# A small helical binder on a polymerase beta domain protein

Target, Polymerase beta domain protein region protein (Parcubacteria group), sequence: MDKANLTKEQKEKIIAAMRSCGAVVGYLFGSYARGTANLRSDIDVAVVFPYEMAVESQENRVEDIRNNLEKIFGADKVDVINAGTIKNPLLLYLATLGEGVVLFADNVSIKNSVAARALRDFEDTEYLRHIQSASLKKLFA

Starting binder, 77 residues: MNELIKEMFELAFMYMFGDDEETKKYVVRKAKKALKRHGVDSPEAIRKLIEVMMKHPEISDELKEYAKEVLEKVLSQ

Here is the predicted structure of the unmutated complex.
């Protein structure tokens, strides 16, 4: 299976798209962050916007980032999520501390706040994850 | 096919822990993309996949129901 990696130029294009739409923190996650991507893998990225930006504006900016990146990487090749609004502890952790790689952080205070929330929420679910994952051990090992 | 089923149960596991709008969008998008990659993107093929997943011998009934819910959201879009 052919391995795929993002070049420095591709990462800079991703960062530029995020910044141009107002993101102040950007992450790469998923198979490209893990080093297990192939040519058919999605590029998974997460963004955080300034706290004062209205949620509707953030949603529009996420969609703008996705559209711009799809012009570069191809249709259906990119997922963009808003790490600032995720409430699901598993998704938030996955995108940030679990396997996320910080692409840029123009606002370190926001980055640190998101990381603290990600860790706290993930640790708060440990007991439930243990109970609920018994039947899935092979899938998550 | 086994890889698709594994991906669907992984998405279902995530979905069990929160169904906020951003998580719903992510899970449904990932499900749609995985279905397309595996050629299982007609409504009939998706319903057949649900039937197969609901019979999985090692997966809890609760997780199966979340997987079914995700795939039904794909069908409704």
């Amino acid at each position: 299976m052919d391995k795929a990696n993002l070049t420095k130029e591709q990462k800079e294009k991703i960062i530029a798209a995020m910044r141009s739409c107002g993101a102040v923190v950007g992450y790469l996650f998923g198979s490209y962050a893990r080093g297990t991507a192939n040519l058919r893998s999605d590029i998974d990225v997460a963004v955080v916007f300034p706290y004062e930006m209205a949620v509707e504006s953030q949603e529009n900016r996420v969609e703008d980032i996705r559209n711009n990146l799809e012009k570069i990487f191809g249709a259906d090749k990119v997922d963009v999520i808003n790490a600032g609004t995720i409430k699901n502890p598993l998704l938030l952790y996955l995108a940030t501390l679990g396997e996320g790689v910080v692409l840029f952080a123009d606002n370190v205070s926001i980055k640190n706040s998101v990381a603290a929330r990600a860790l706290r929420d993930f640790e708060d679910t440990e007991y439930l994850r243990h109970i609920q994952s018994a039947s899935l051990k092979k899938l998550f090992a | 096919m086994n890889e698709l089923i594994k991906e669907m149960f992984e998405l279902a596991f995530m979905y069990m822990f929160g169904d906020d709008e951003e998580t719903k969008k992510y899970v449904v998008r990932k499900a749609k993309k995985a279905l397309k990659r595996h050629g299982v993107d007609s409504p009939e093929a998706i319903r057949k996949l649900i039937e197969v997943m609901m019979k999985h011998p090692e997966i809890s009934d609760e997780l199966k129901e979340y997987a079914k819910e995700v795939l039904e959201k794909v069908l409704s879009q």

The structures and the outcomes here are both computed: every verdict rests on predicted interface quality, not on measured affinity, and whether any of these designs really binds is unknown.

## The end of helix 1 and the loop after it

Problem: The parent, meaning the best design so far, is at first the starting binder. A step makes the changes M16→N/D20→W/R29→I. Position 16 is on helix 1, 20 is in the loop that follows, and 29 is on helix 2. Is the result better or worse?

Solution: Predicted affinity is far lower, and the parent stays as it was. In the parent, M16 lies against the target's Q132, D20 hydrogen-bonds through its side chain to the backbone of the target's K87 and N88, and R29 forms a salt bridge with the target's D79. With the changes, the binder can no longer be placed with confidence, so no new contacts can be read. One likely factor is that I29 has no charge to pair with D79, but the three changes are not separated.

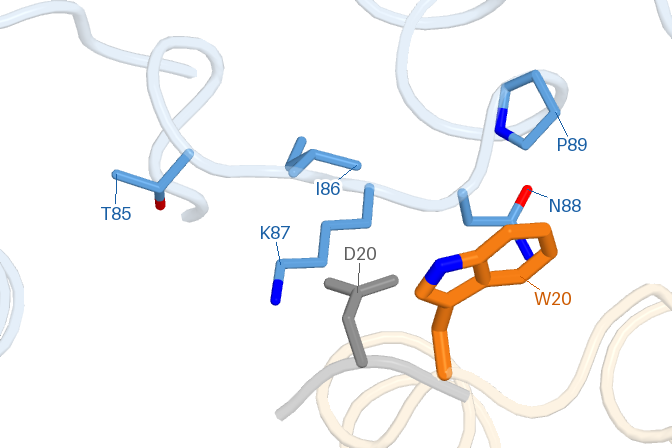
Close-up of D20→W, with the old side chain in gray, the new one in orange and the target's T85, I86, K87, N88 and P89 in blue. These views use one predicted model apiece and draw its polar contacts as dashes; only those that persist from model to model count as bonds in the text.

Problem: The next step changes E58→A/E62→D. Position 58 is in the loop before helix 4, and 62 is on helix 4 itself. What happens to the prediction?

Solution: The calculation neither favors nor disfavors the pair, and the parent is kept. E58 only grazes the target's S135, whereas A58 makes a backbone hydrogen bond to S135 and rests against K138. E62 hydrogen-bonds to the target's Q132, while the shorter D62 merely grazes it. The gain at one position may offset the loss at the other.

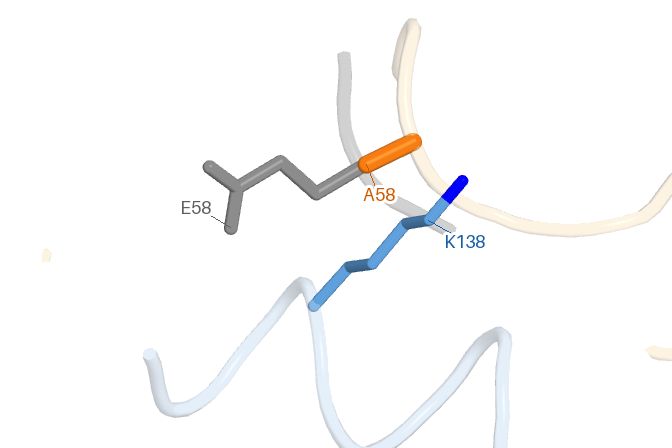
Close-up of E58→A, with the target's K138 drawn.

Problem: Now G18→Y/K25→R. Position 18 is in the loop after helix 1, and 25 is on helix 2. Does a large aromatic side chain help in this loop?

Solution: This step is disfavored by the calculation, and the parent is unchanged. G18 offers a backbone hydrogen bond to the target's N88. Y18 keeps it and adds contact with K87, N88 and P89. Residue 25 has no steady target contact before or after. Elsewhere, the binder's F13 loses the target's R129 and S133, and D20 loses its packing against K87. The bulk of Y18 may disturb these neighbors, at a cost its own contacts do not repay.

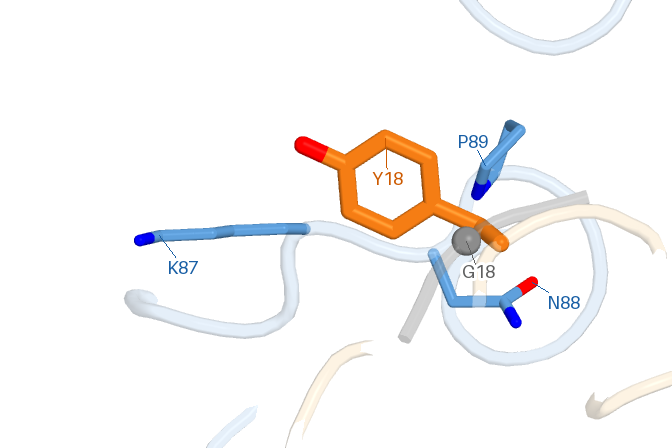
Close-up of G18→Y, with the target's K87, N88 and P89 drawn.

## Helix 1 and helix 2 together

Problem: A step changes F17→W/K33→Q. Position 17 is near the end of helix 1, and 33 is on helix 2. How does the pair fare?

Solution: It is predicted to weaken binding greatly, so the parent stays. F17 sits among the target's P89, L90, T125, L128 and R129. W17 loses P89 but gains packing and a hydrogen bond at Q132, along with a backbone hydrogen bond to N88. K33 has a salt bridge with D79 and lies against D42 and D76, while Q33 keeps only D42, now with a hydrogen bond. E10 also loses F140, and G18 loses its bond to N88. Neutral Q33 cannot form a salt bridge with the acidic D79, which may be part of the cost, though W17 is not cleared.

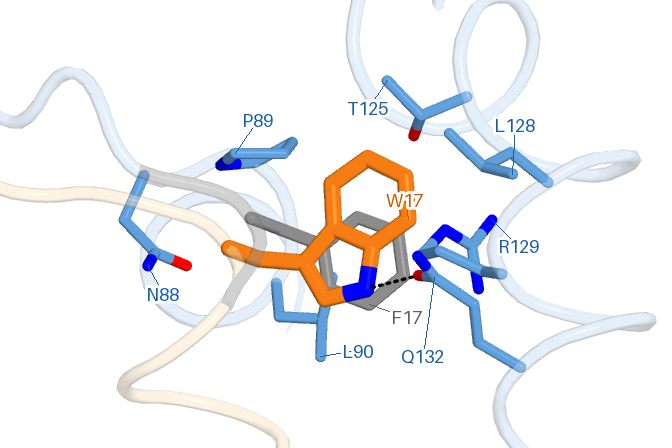
Close-up of F17→W, with the target's N88, P89, L90, T125, L128, R129 and Q132 drawn.

Problem: Consider D20→T/K30→L/E62→R, in the loop, on helix 2 and on helix 4. Each swaps a charged residue for one of different character. Is the design improved?

Solution: No, predicted affinity is lower, and the parent is retained. D20 loses its hydrogen bonds to the backbone of the target's K87 and N88, K30 its salt bridges with D42, D44 and D79, and E62 its hydrogen bond to Q132. None of the three replacements finds a steady contact. The whole pose shifts: N2 gains F140, E10 trades F140 for L136, and F13 gains L128 but loses S133 and L136. L30 cannot pair with the acidic residues, a plausible contributor among three changes.

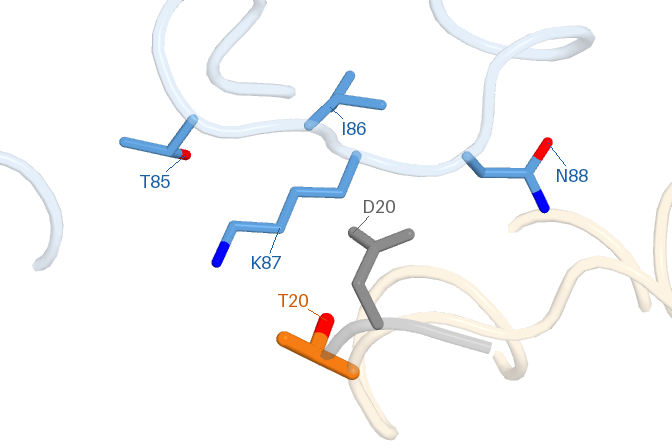
Close-up of D20→T, with the target's T85, I86, K87 and N88 drawn.

Problem: Another step changes K25→R/E62→Q. Position 25 is on helix 2 and 62 on helix 4. Does either matter?

Solution: Predicted affinity is about the same, and the parent carries on without the changes. Residue 25 has no steady contact with the target as lysine or as arginine, and both are positively charged. E62 hydrogen-bonds to the target's Q132, while Q62 only grazes it. That bond therefore seems to contribute little to the prediction.

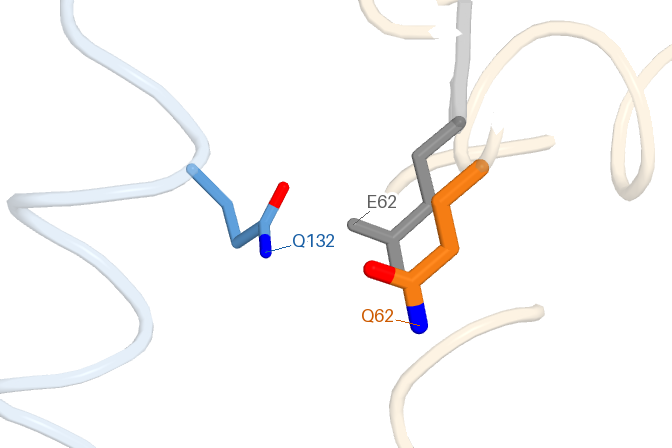
Close-up of E62→Q, with the target's Q132 drawn.

## Helix 1 against the hydrophobic surface, helix 2 against the acids

Problem: The next step is F13→M/M14→I/K33→R. Positions 13 and 14 are on helix 1, and 33 is on helix 2. What is the verdict?

Solution: The step is favored by the calculation, and all three changes pass into the new parent. F13 touches the target's L90, R129, Q132, S133 and L136, while M13 touches L90, S135, L136 and F140. I14 keeps the backbone hydrogen bond to N88 and exchanges L91 for L90 and L94. K33 pairs with D79 alone, whereas R33 forms salt bridges with D42, E70, D76 and D79 and hydrogen-bonds to the backbone of D76 and V78. Some contacts of D20, E22 and T23 are lost. A positive charge suits this acidic cluster, but the step does not show which change earns the gain.

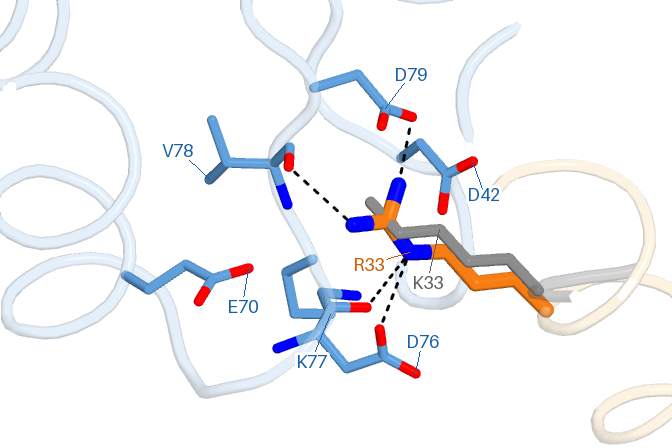
Close-up of K33→R, with the target's D42, E70, D76, K77, V78 and D79 drawn.

Problem: On this parent, E10→K/H56→E changes helix 1 and the loop before helix 4. Does swapping the charge at position 10 help or hurt?

Solution: The pair is predicted to strengthen binding, and both changes join the parent. K10 still lies against the target's L139 and F140, as E10 did, but now sits near R34, a like charge. H56 has no steady contact, while E56 grazes K138, and neighboring P57 gains a backbone hydrogen bond to K138. K30 loses its salt bridge with D79, and R33 loses the one with D76. The opposite charges of E56 and K138 may help, but the contacts do not settle the matter.

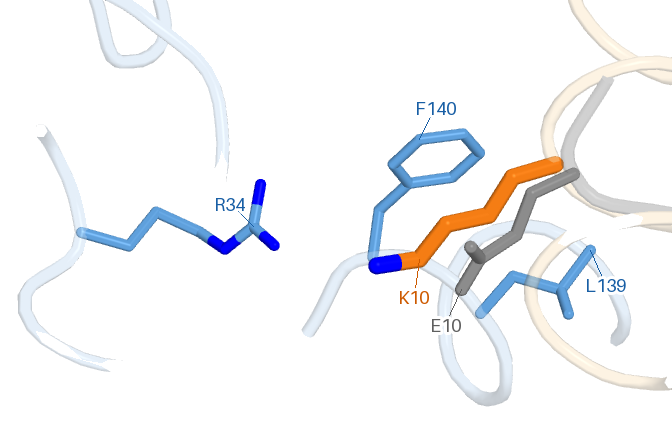
Close-up of E10→K, with the target's R34, L139 and F140 drawn.

Problem: Now K10→H/R33→Y, on helices 1 and 2. Can an aromatic residue stand in for R33?

Solution: The calculation disfavors this step, so K10 and R33 remain in the parent. H10 keeps L139 and F140 and adds a side-chain hydrogen bond to the backbone of the target's L139. Y33 touches D42 and D76 but gives up the salt bridges with D42, E70 and D79 and the bond to the backbone of V78. Y33 is uncharged among acidic residues, which probably counts against it, although H10 changes at the same time.

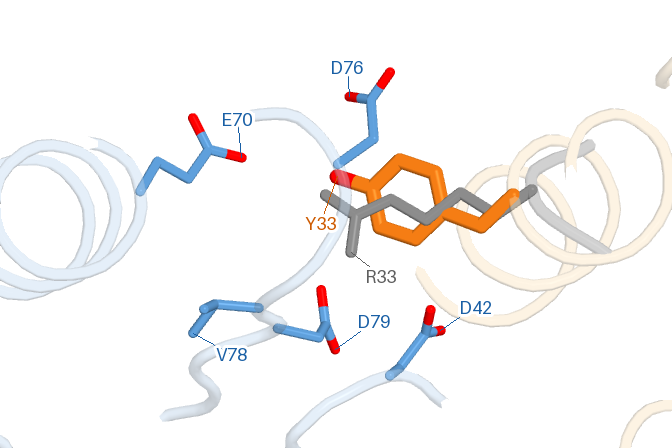
Close-up of R33→Y, with the target's D42, E70, D76, V78 and D79 drawn.

## The loop before helix 4, and the aromatic pair

Problem: A step changes E58→Y/E62→N, in the loop and on helix 4. Does losing two negative charges matter?

Solution: There is no real change in predicted affinity, and the parent is kept. In this parent E58 forms a salt bridge with the target's K138, while Y58 only skims S135 and K138. Residue 62 makes slight contact with Q132 in either form. The salt bridge at position 58 seems dispensable in the prediction.

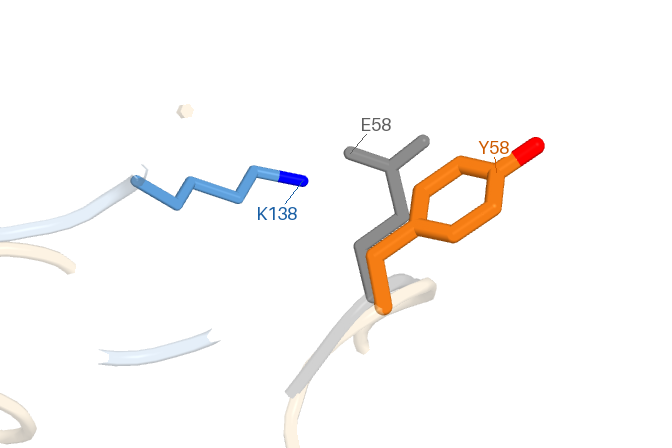
Close-up of E58→Y, with the target's K138 drawn.

Problem: What follows from F17→L/Y26→T, which removes one aromatic residue from helix 1 and another from helix 2?

Solution: Binding is predicted to be far weaker, and the parent keeps both aromatics. F17 lies against the target's L90, T125, L128 and R129, and Y26 against I81 and L91. After the changes no placement is reliable, so the new contacts cannot be described. Both replacements are smaller and lack a ring, so they probably fill these sites less well, but the two losses are not separated.

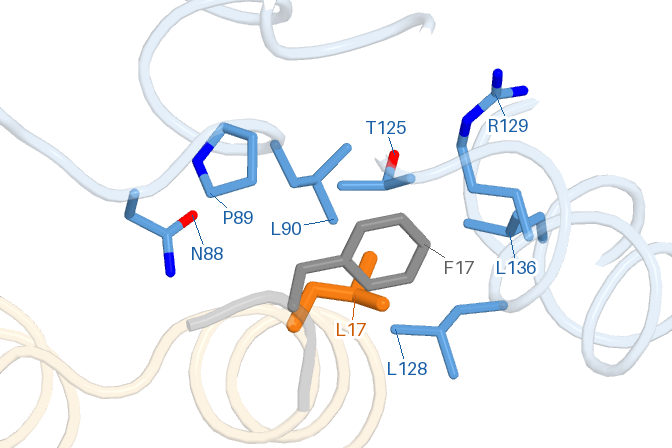
Close-up of F17→L, with the target's N88, P89, L90, T125, L128, R129 and L136 drawn.

Problem: Two neighbors in the loop before helix 4 change together: E56→K/P57→E. What is the effect?

Solution: Predicted affinity is lower, and the parent is unchanged. E56 had a slight contact with the target's K138 and P57 a backbone hydrogen bond to it, and neither replacement has a steady contact. M1 also loses L139, I14 loses L91 and T23 loses its hydrogen bond to N88, while E22 and Y26 gain contacts. K56 carries the same charge as K138, which may contribute.

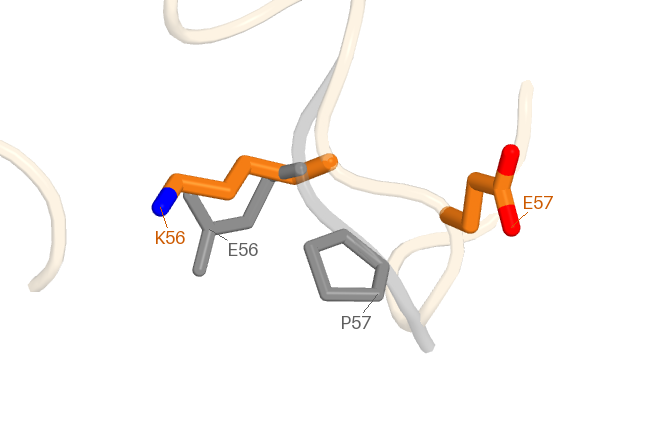
Close-up of P57→E and E56→K, with the old binder laid onto the new pose and no target residue close enough to be drawn.

## Positions on helices 1, 2 and 4

Problem: On helix 1, K10→I/M13→S makes one residue more hydrophobic and the other small and polar. Where does the balance fall?

Solution: The prediction barely moves, and the parent stays. I10 leaves the like charge of R34 and keeps F140 but not L139. M13 touches the target's L90, Q132, S135, L136 and F140, while S13 keeps only F140. F17 gains L136 and I59 gains S135, which may offset part of the loss.

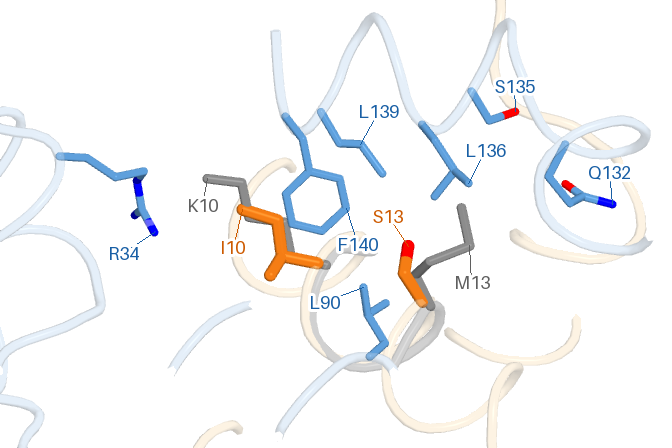
Close-up of M13→S and K10→I, with the target's R34, L90, Q132, S135, L136, L139 and F140 drawn.

Problem: The next step is M13→G/E62→Y/L63→M, on helix 1 and helix 4. What does it do to combine a smaller residue on one helix with larger side chains on the other?

Solution: The calculation disfavors the step, so the parent is retained. G13 only grazes L90. Y62 lies against the target's L128 and Q132, and M63 gains firmer contact with S135, L136 and L139. Meanwhile I14 loses L90, T23 its bond to N88 and R33 its bond to the backbone of V78. Glycine has no side chain to fill the site, but S13 also lost most contacts without a penalty, so the cause remains open.

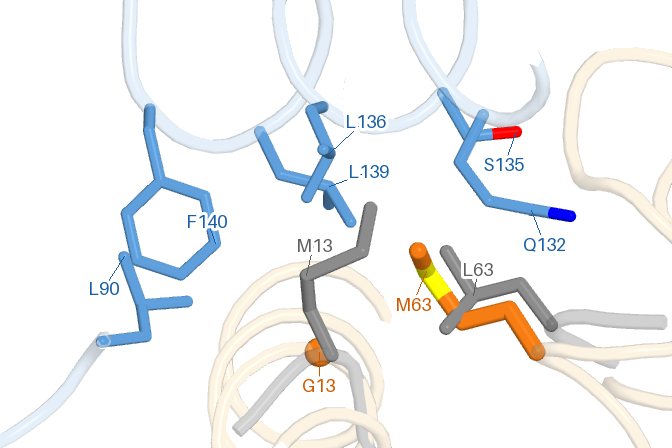
Close-up of M13→G and L63→M, with the target's L90, Q132, S135, L136, L139 and F140 drawn.

Problem: Next comes M13→L/R37→K/E69→I, on helices 1, 2 and 4. Is leucine a fair substitute for methionine here?

Solution: The step is predicted to weaken binding, and M13 stays in the parent. L13 keeps L90, L136 and F140 but loses Q132 and S135. K37 holds on to the target's R40 and D42, as R37 did, and residue 69 has no steady contact in either form. I14 loses L91 and T23 its hydrogen bond to N88, while K30 regains a salt bridge with D79. These mixed contacts do not explain the result.

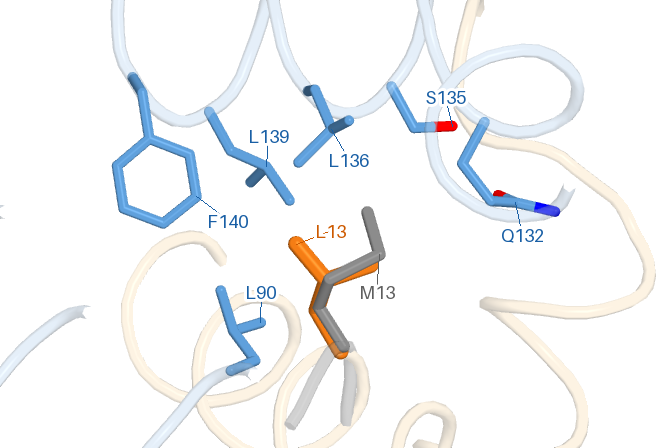
Close-up of M13→L, with the target's L90, Q132, S135, L136, L139 and F140 drawn.

Problem: A step changes M16→L/L63→V, trading one hydrophobic residue for another on helix 1 and on helix 4. Does the prediction respond?

Solution: It does: predicted affinity is higher, and both changes enter the parent. L16 keeps the same target neighbors as M16, L128 and Q132. V63 still grazes Q132 and S135 but loses L139, and P57 loses its backbone bond to K138. The contacts do not account for the gain.

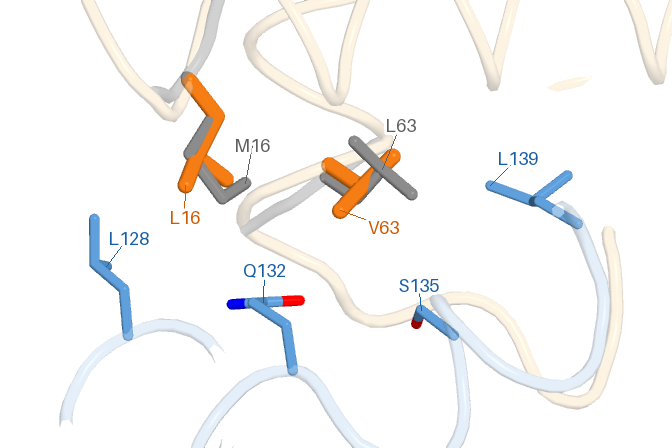
Close-up of M16→L and L63→V, with the target's L128, Q132, S135 and L139 drawn.

This last parent is the best design overall, with a predicted affinity far above that of the starting binder. It carries E10→K, F13→M, M14→I, M16→L, K33→R, H56→E and L63→V.

Final binder: MNELIKEMFKLAMIYLFGDDEETKKYVVRKAKRALKRHGVDSPEAIRKLIEVMMKEPEISDEVKEYAKEVLEKVLSQ

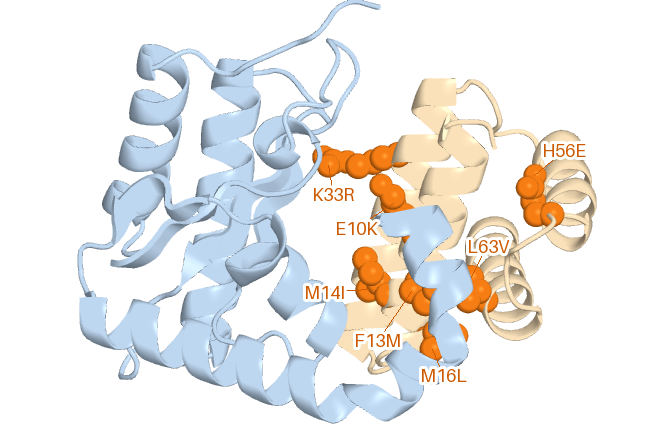
The whole final complex, with the target in pale blue, the binder in pale orange and the side chains that differ from the start as orange spheres.

## What this target wants from a binder

The predictions favor a largely hydrophobic helix 1 and a positively charged helix 2. On helix 1, F17 lies against the target's L90, T125, L128 and R129. Both steps that replace it, with tryptophan or leucine, fare far worse, though each also changes a residue on helix 2. Y26 adds an aromatic contact with I81 and L91, and its one replacement is lost in the same step as F17. Beside them, I14 and L16 belong to favored steps, while asparagine at 16 appears in a strongly disfavored one. Position 13 is less clear: methionine is favored in company, serine is neutral, and glycine and leucine sit in disfavored steps.

On helix 2, the target's D42, E70, D76 and D79 call for positive side chains. Arginine at 33 is part of a gain, while glutamine and tyrosine there are part of losses. R29 and K30 are best left charged too, since each uncharged replacement comes in a disfavored step.

The loop after helix 1 does best in the predictions with G18 and D20 unchanged. Near K138, E56 looks preferable to lysine, though no step tests it alone. Position 58 tolerates alanine or tyrosine, and 62 tolerates aspartate, glutamine or asparagine, so they seem to offer little to gain. The main things to avoid are uncharged residues facing the acidic cluster and the loss of the aromatic residues at 17 and 26.